Substitutions at the interface between a nanobody and NlpD

The nanobody covers a patch of the murein hydrolase activator NlpD from Paraburkholderia where strands and loops present nonpolar side chains, bordered by charged ones. All structures and outcomes here are computational predictions, not experimental measurements.

Target sequence: MLAWPLRGPVLKRFVPGKTNGIVIGGQAGEPVRAAAAGRVVYAGTGIPAYGPLVIIKHNDSLITAYGQNGKLLVQEGEAVTQGQPVGEVGQDSNGIASIQFEVRQDGRPADPLAWLPR

Starting nanobody: QVQLVESGGGSVQAGGSLRLSCAASGSISSINIMGWFRQAPGKEREGVAALNTRKGKTYYANSVKGRFTVSLDNAKNTVYLQMNSLKPEDTALYYCAATEIESKNPLDKDIYFYWGQGTQVTVSA

A model of the two together, with the target as the first chain:
């Protein structure tokens, strides 16, 4: 069961073939939290389109990715609990405080809204 | 957006060879690693071979070293897996995968963001 990594409006939706997840609005510096317990498999800036990025493995088939952070609070290899801060909300190219959130099942992007509580 | 299309799967007797191809298209300029994974029925998907597309370094699972060779044709944006001396244990659905992430563990499926649909390889005794 996934928890919201950030409580805020969904600014962009998942569109198969066009987007890989959702964009959630927030305030700069606001904590971005792990959607479930897991292990950090990536934390860095090596993918420019994602900005500062955290990827967490939750089980054999499920990962979550948290992009466009302003600051990363975890490192590769770190175990995390659900709700643990893993980053801080950054800003997009237009100055909008938000995060990009992806859920990938068996390597494939899925609609995060189908996994998150209402 | 990166699309990967595998081909070249099929059936072969033990000791035989097959060559798999994976054509990449779309926003591929940022891809740093391409790899091959396989999944036998009832097992987890496992890394087989991978190639750093910029440096040319290759990586192999111990179970395939000396039998499989991964290579890249940059002009065609196609990665190949040459599989020689095939064994029944090599029977699986083979997937091409790609990632923009630079990683010291390129056989780790969890760092790959782009996946093909898979091509079946069956090796009979």
């Amino acid at each position: 069961m996934l928890a919201w990594p950030l409580r805020g409006p969904v600014l962009k939706r998942f569109v198969p073939g066009k987007t890989n997840g959702i964009v959630i609005g927030g305030q700069a510096g606001e904590p971005v939290r792990a959607a479930a317990a897991g292990r950090v498999v990536y934390a860095g800036t090596g993918i420019p389109a994602y900005g500062p990025l955290v990827i967490i493995k939750h089980n054999d088939s499920l990962i979550t990715a948290y992009g466009q952070n302003g600051k990363l609070l975890v490192q590769e290899g770190e175990a995390v609990t659900q709700g643990q801060p893993v980053g801080e909300v950054g800003q997009d190219s237009n100055g909008i405080a938000s995060i990009q959130f992806e859920v990938r099942q068996d390597g494939r992007p899925a609609d995060p809204l189908a996994w998150l509580p209402r | 957006q990166v699309q990967l299309v595998e081909s070249g799967g099929g059936s072969v007797q033990a000791g035989g060879s097959l060559r798999l191809s994976c054509a990449a298209s779309g926003s591929i300029s940022s891809i740093n690693i391409m790899g091959w994974f396989r999944q036998a029925p009832g097992k987890e998907r496992e890394g087989v071979a991978a190639l750093n597309t910029r440096k040319g370094k290759t990586y192999y699972a111990n179970s395939v070293k000396g039998r499989f060779t991964v290579s890249l044709d940059n002009a065609k944006n196609t990665v190949y897996l040459q599989m020689n001396s095939l064994k029944p244990e090599d029977t699986a659905l083979y997937y091409c995968a790609a990632t923009e992430i630079e990683s010291k563990n390129p056989l780790d499926k969890d760092i790959y963001f782009y996946w093909g649909q898979g091509t079946q390889v069956t090796v009979s005794a």

Residues are numbered sequentially along each chain, not by an antibody scheme. Initially the binder's CDR3 loop lies against target V41, Y42, I47, Y50, I55, K57 and R104, while its framework meets target D60, G107 and R108. Each mutant is compared with the parent, the best design so far. Substitutions are always in the binder, in CDR3 unless noted.

The first mutant is S103H/F113W. S103 has no steady contact, while F113 packs against target Y50, I55 and R104 and bonds to R104 through its backbone. The mutant ranks higher and becomes the parent. H103 hydrogen-bonds to target E76, and W113 adds target I47, I63 and A65 and a hydrogen bond to Y50. Either the new polar contact or the broader ring could account for the gain.

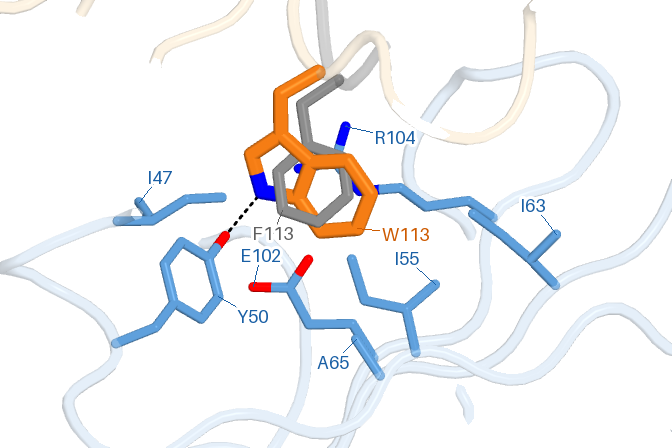
F113W beside target I47, Y50, I55 and R104, with the old side chain gray, the new one orange and the target's residues blue. Here and below, any dashes link polar atoms that lie close in one sampled model; the text goes by what most predictions agree on, which may be fewer bonds.

K104N/W113Y alters a lysine with no steady partner and the tryptophan spanning that nonpolar patch. It ranks far lower, and no reliable binding mode emerges. Tyrosine's hydroxyl may suit the patch poorly, although K104N could also be responsible.

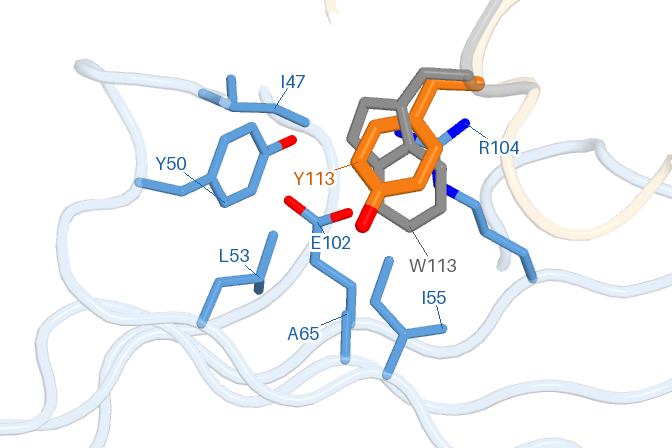
W113Y with target I47, Y50, I55 and R104.

I111L/W113M replaces the same tryptophan, along with an isoleucine that only grazes target V41. This pair ranks higher and is carried forward. L111 packs against target Y42, while M113 keeps just the Y50 packing and the backbone bond to R104. Binder Q1 and E100 gain hydrogen bonds to target N20 and the A49 backbone, and binder D110 reaches target I63. Broad contact at 113 thus seems dispensable, perhaps because a flexible methionine lets its neighbors settle.

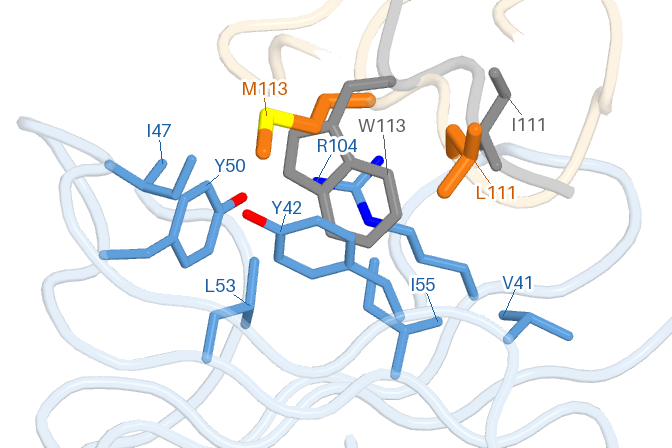
W113M and I111L near target V41, Y42, Y50 and R104.

In S30N/L111I, the CDR1 serine touching target P48 changes, as does the leucine on target Y42. The result ranks lower. Both contacts disappear, as do the recent bonds from binder Q1 and E100. Leucine's branching, farther from the backbone, may help it reach Y42, but S30N clouds the comparison.

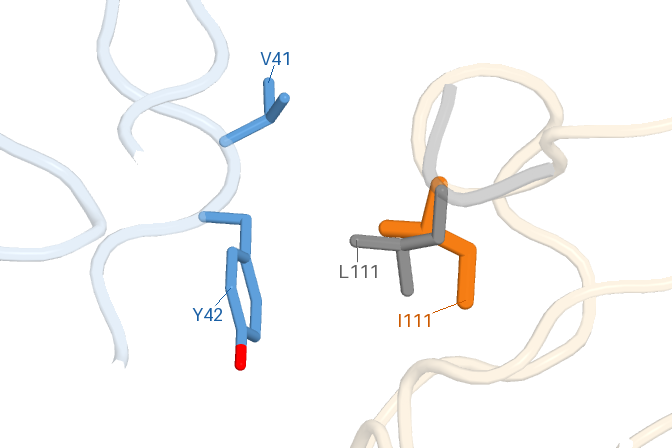
L111I beside target V41 and Y42.

K109W/Y114R removes a lysine that bonds to the backbone of target D60, despite sitting near the like-charged K57, and a tyrosine that brushes target N20. This mutant ranks below the parent. W109 packs against target S61, L62, I63, D106 and G107, while R114 touches little. The binder shifts and loses hydrogen bonds, including that of H103 to target E76, so the new packing may come at the expense of the existing fit.

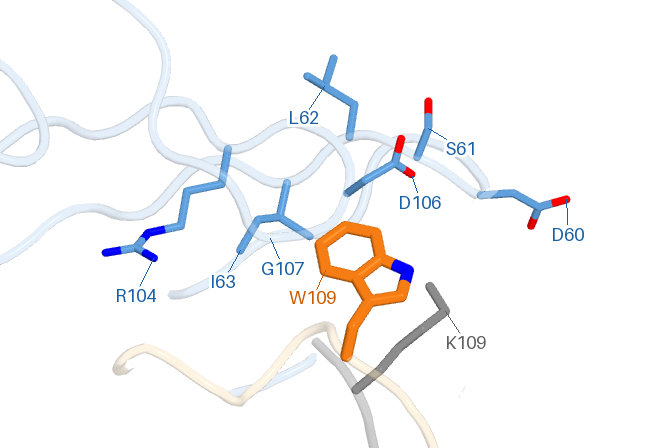
K109W among target D60, S61, L62, I63, D106 and G107.

S30T/E100R changes the serine on target P48 and a glutamate that packs against target I47 and A49 and bonds to the A49 backbone. The pair ranks far lower, with no dependable pose. A long, positive arginine may fit this nonpolar loop badly, though the threonine is not tested alone.

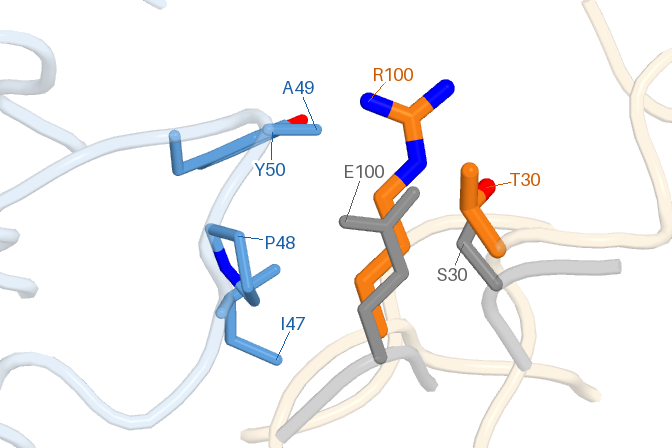
E100R and S30T near target I47, P48 and A49.

E100Y/L111Y puts aromatic rings in place of that glutamate and the leucine on target Y42. It ranks far below the parent, and its placement is uncertain. Crowding at either site is plausible.

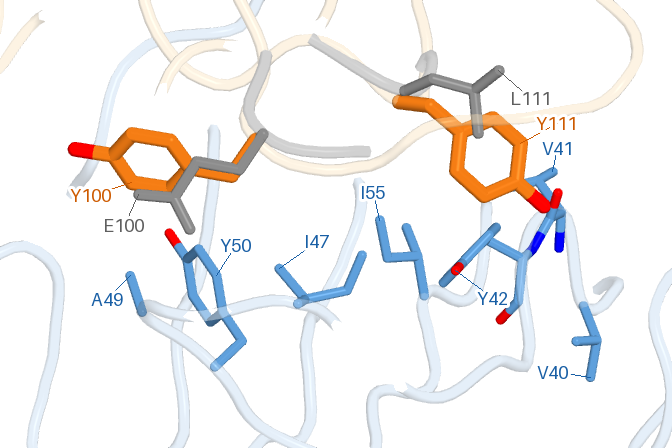
E100Y and L111Y laid onto the parent's pose, with target Y42, I47 and A49.

E100S/I101L couples a change at the glutamate with one at its neighbor, which rests on target Y42 and I47. The mutant ranks much lower. S100 keeps only I47, while L101 retains both partners and adds target G46. Packing of binder H103 on target E76 and binder D110 on target I63 is lost, suggesting a subtle rearrangement of CDR3.

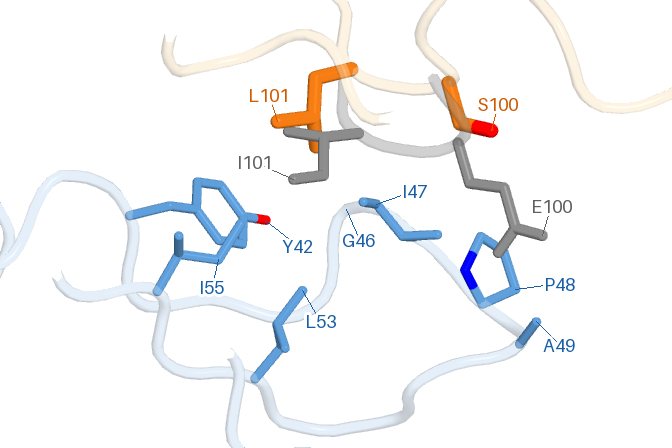
I101L and E100S beside target Y42, G46 and I47.

E100M/I101L revisits these two residues on target Y42, I47 and A49. It too ranks far lower. M100 touches I47 and L101 keeps its partners; binder K104 gains a salt bridge to target E76, while binder Q1 loses its bond to target N20. The contacts hardly explain so large a drop, but the shared I101L is a suspect.

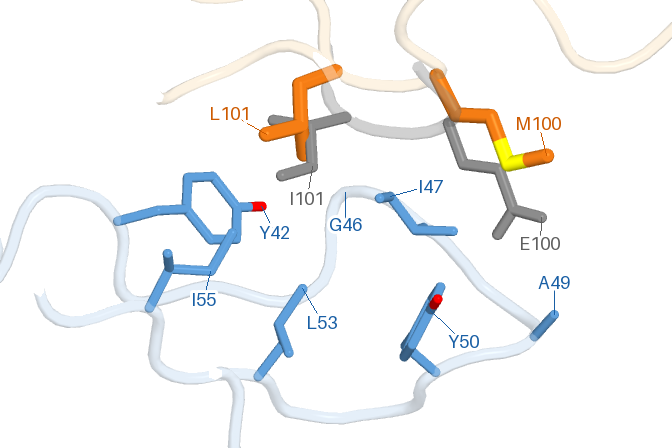
I101L and E100M beside target Y42, I47 and A49.

E100P/D108I replaces the glutamate on target I47 and A49 and an aspartate with no steady contact. Ranking higher, it becomes the parent. P100 packs against I47 without the A49 bond, and I108 still has no steady partner. Binder E44 gains a salt bridge to target K57, and binder M113 packs against target R104. Proline may stiffen CDR3 in a useful shape, or the removal of negative charge may help; the two substitutions cannot be separated.

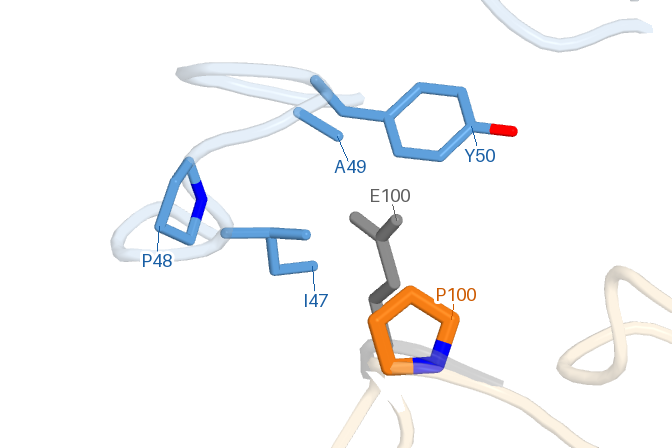
E100P with target I47, P48, A49 and Y50.

I101Y/L111T changes both aliphatic residues on target Y42, the first of which also touches I47. The design ranks far lower and yields no trustworthy pose. Tyrosine may be too bulky, or threonine too short and polar, to preserve this packing.

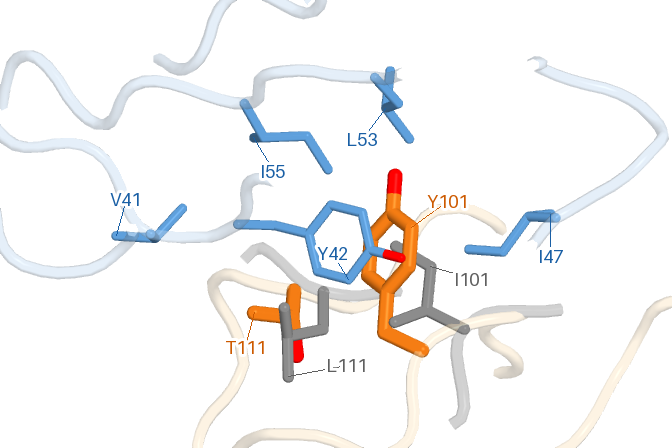
I101Y and L111T near target V41, Y42 and I47.

H103Y/L111M alters the histidine bonded to target E76 and the leucine on target Y42. This combination ranks far below the parent, without a convincing binding mode. The substitutes are chemically reasonable, so shape may matter at one or both sites.

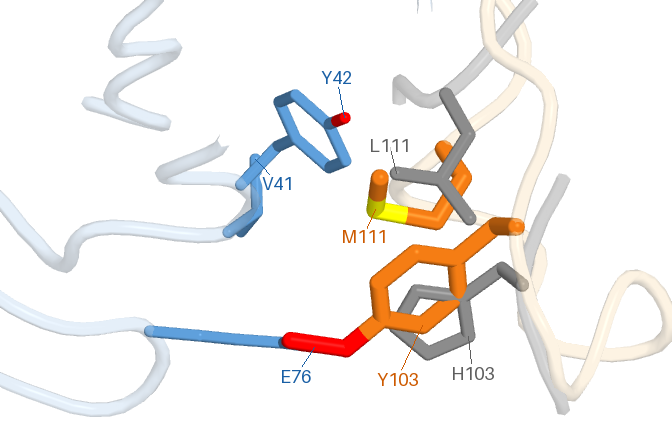
H103Y and L111M with target V41, Y42 and E76.

D110T/L111Y changes that leucine and an aspartate that forms a salt bridge with target K57 and packs against I63. The mutant ranks much lower. In a shifted pose, T110 meets target D60 and S61, Y111 hydrogen-bonds to K57, and binder E44 also loses its salt bridge. A neutral hydrogen bond is probably a poor replacement for two charge pairs.

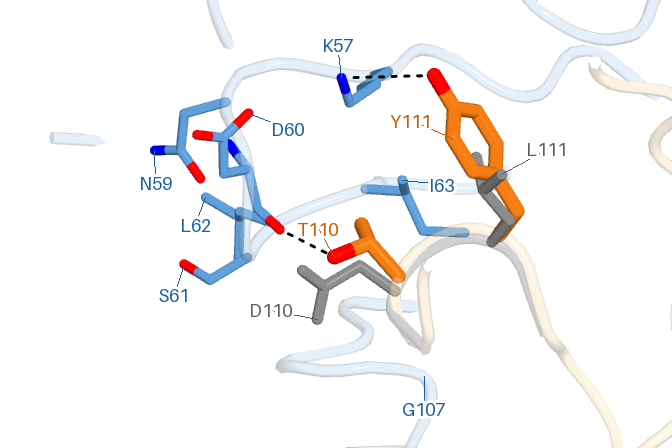
D110T and L111Y near target K57, D60 and S61, with the parent laid onto the new pose.

D110T/M113L replaces the same aspartate and the methionine against target Y50 and R104. It ranks far lower, and the model cannot place it reliably. Loss of the charge facing K57 is a likely contributor, though leucine may share the blame.

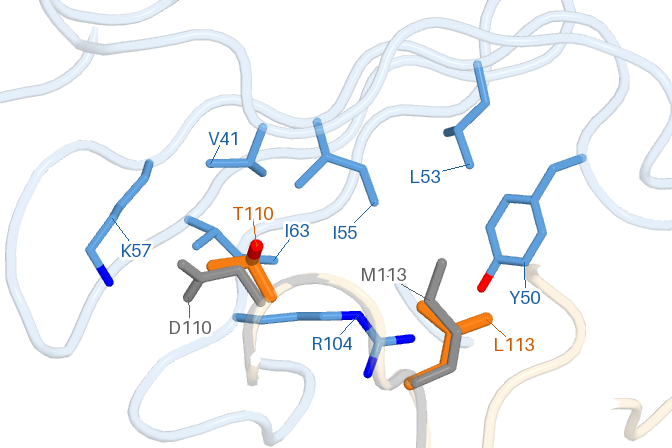
D110T and M113L laid onto the parent's pose, with target Y50, K57, I63 and R104.

E102D/Y112I concerns two peripheral residues: binder E102 grazes target Y42, and Y112 grazes target R104 and G107. The pair ranks lower. D102 has no steady contact, I112 remains marginal, and binder R45 loses its bond to the backbone of target D106. These positions may act indirectly, by supporting the loop.

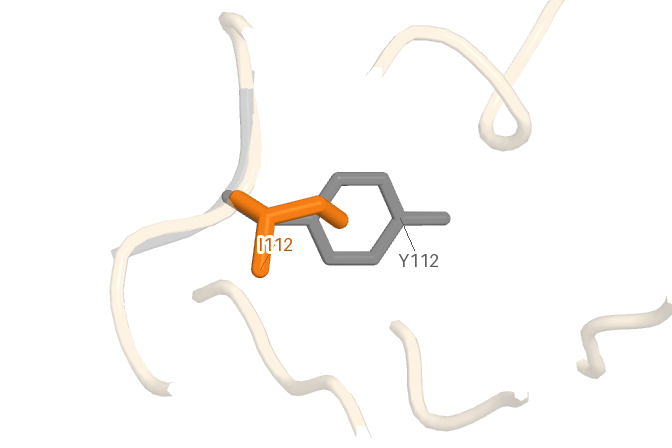
Y112I, with no target residue close enough to be drawn.

I101M/D110V exchanges the isoleucine on target Y42 and I47 and the aspartate paired with target K57. The resulting design ranks far lower, with its pose unresolved. Valine cannot form the salt bridge, and methionine may pack less snugly than isoleucine.

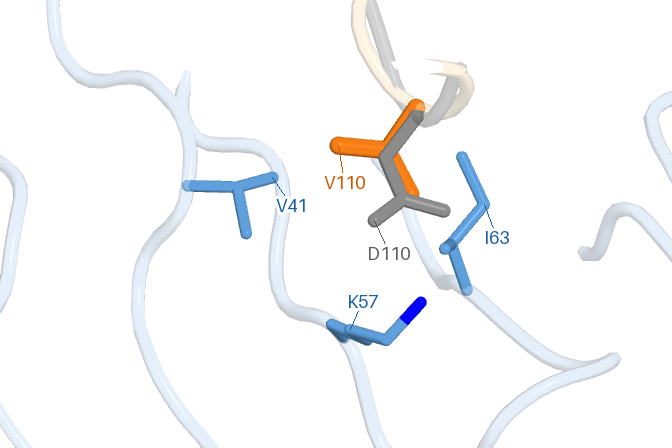
D110V laid onto the parent's pose, with target V41, K57 and I63.

P100E/M113L restores glutamate where proline touches target I47 and replaces the methionine on target Y50 and R104. It ranks much lower, yet both new residues keep the same partners. The contacts do not explain this; lost rigidity at 100 or a branched side chain at 113 might.

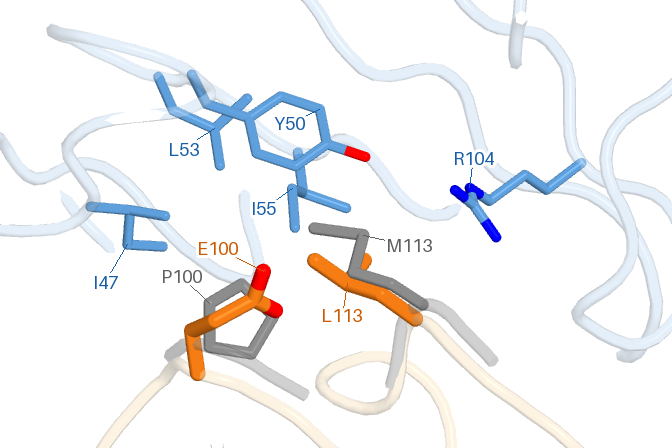
M113L and P100E beside target I47, Y50 and R104.

D110P/Y112I replaces the aspartate facing target K57 and the tyrosine skimming target R104 and G107. This mutant ranks far lower and has no credible pose. Y112I costs less when paired with E102D, which points toward proline, a residue that both removes the charge and constrains the backbone.

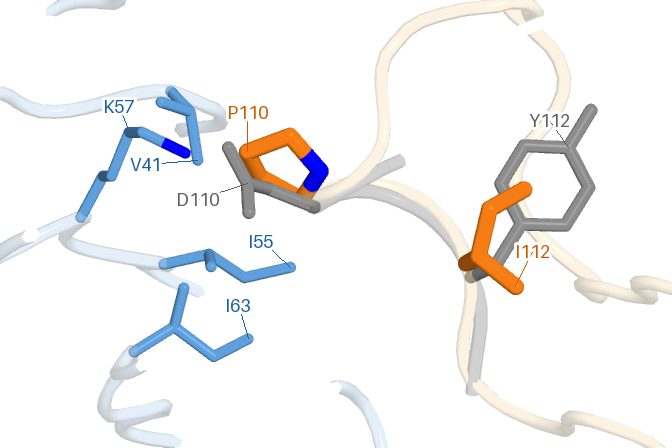
D110P and Y112I laid onto the parent's pose, with target V41, I55, K57 and I63.

The best design carries E100P/S103H/D108I/I111L/F113M. It ranks far higher than the starting nanobody, and its interface is predicted with confidence.

Final nanobody: QVQLVESGGGSVQAGGSLRLSCAASGSISSINIMGWFRQAPGKEREGVAALNTRKGKTYYANSVKGRFTVSLDNAKNTVYLQMNSLKPEDTALYYCAATPIEHKNPLIKDLYMYWGQGTQVTVSA

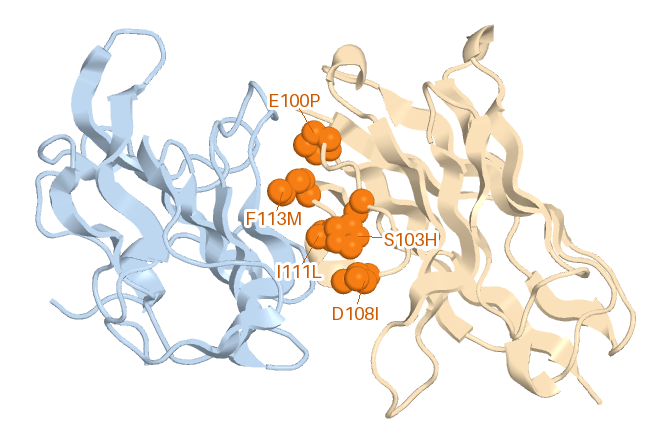
The final complex, with the target pale blue, the binder pale orange and side chains that differ from the start as orange spheres.

The predictions favor a binder that covers the target's nonpolar patch with moderately sized side chains: proline at 100 on target I47, isoleucine at 101 on Y42 and I47, leucine at 111 on Y42, and methionine at 113 on Y50 and R104. Around these, they favor aspartate at 110 facing target K57 and histidine at 103 facing target E76. Binder K109 bonds to the backbone of target D60, and the framework adds a salt bridge from E44 to target K57 and hydrogen bonds to target K18, D106 and R108.

They disfavor mutants that remove the charge at 110, replace I101 or L111, put tyrosine or leucine at 113, or put arginine or tyrosine at 100. Because substitutions always come in pairs, each preference is an inference. Together they suggest that preserving the shape of CDR3 and its charge pairing matters more to predicted binding than adding contacts with larger side chains.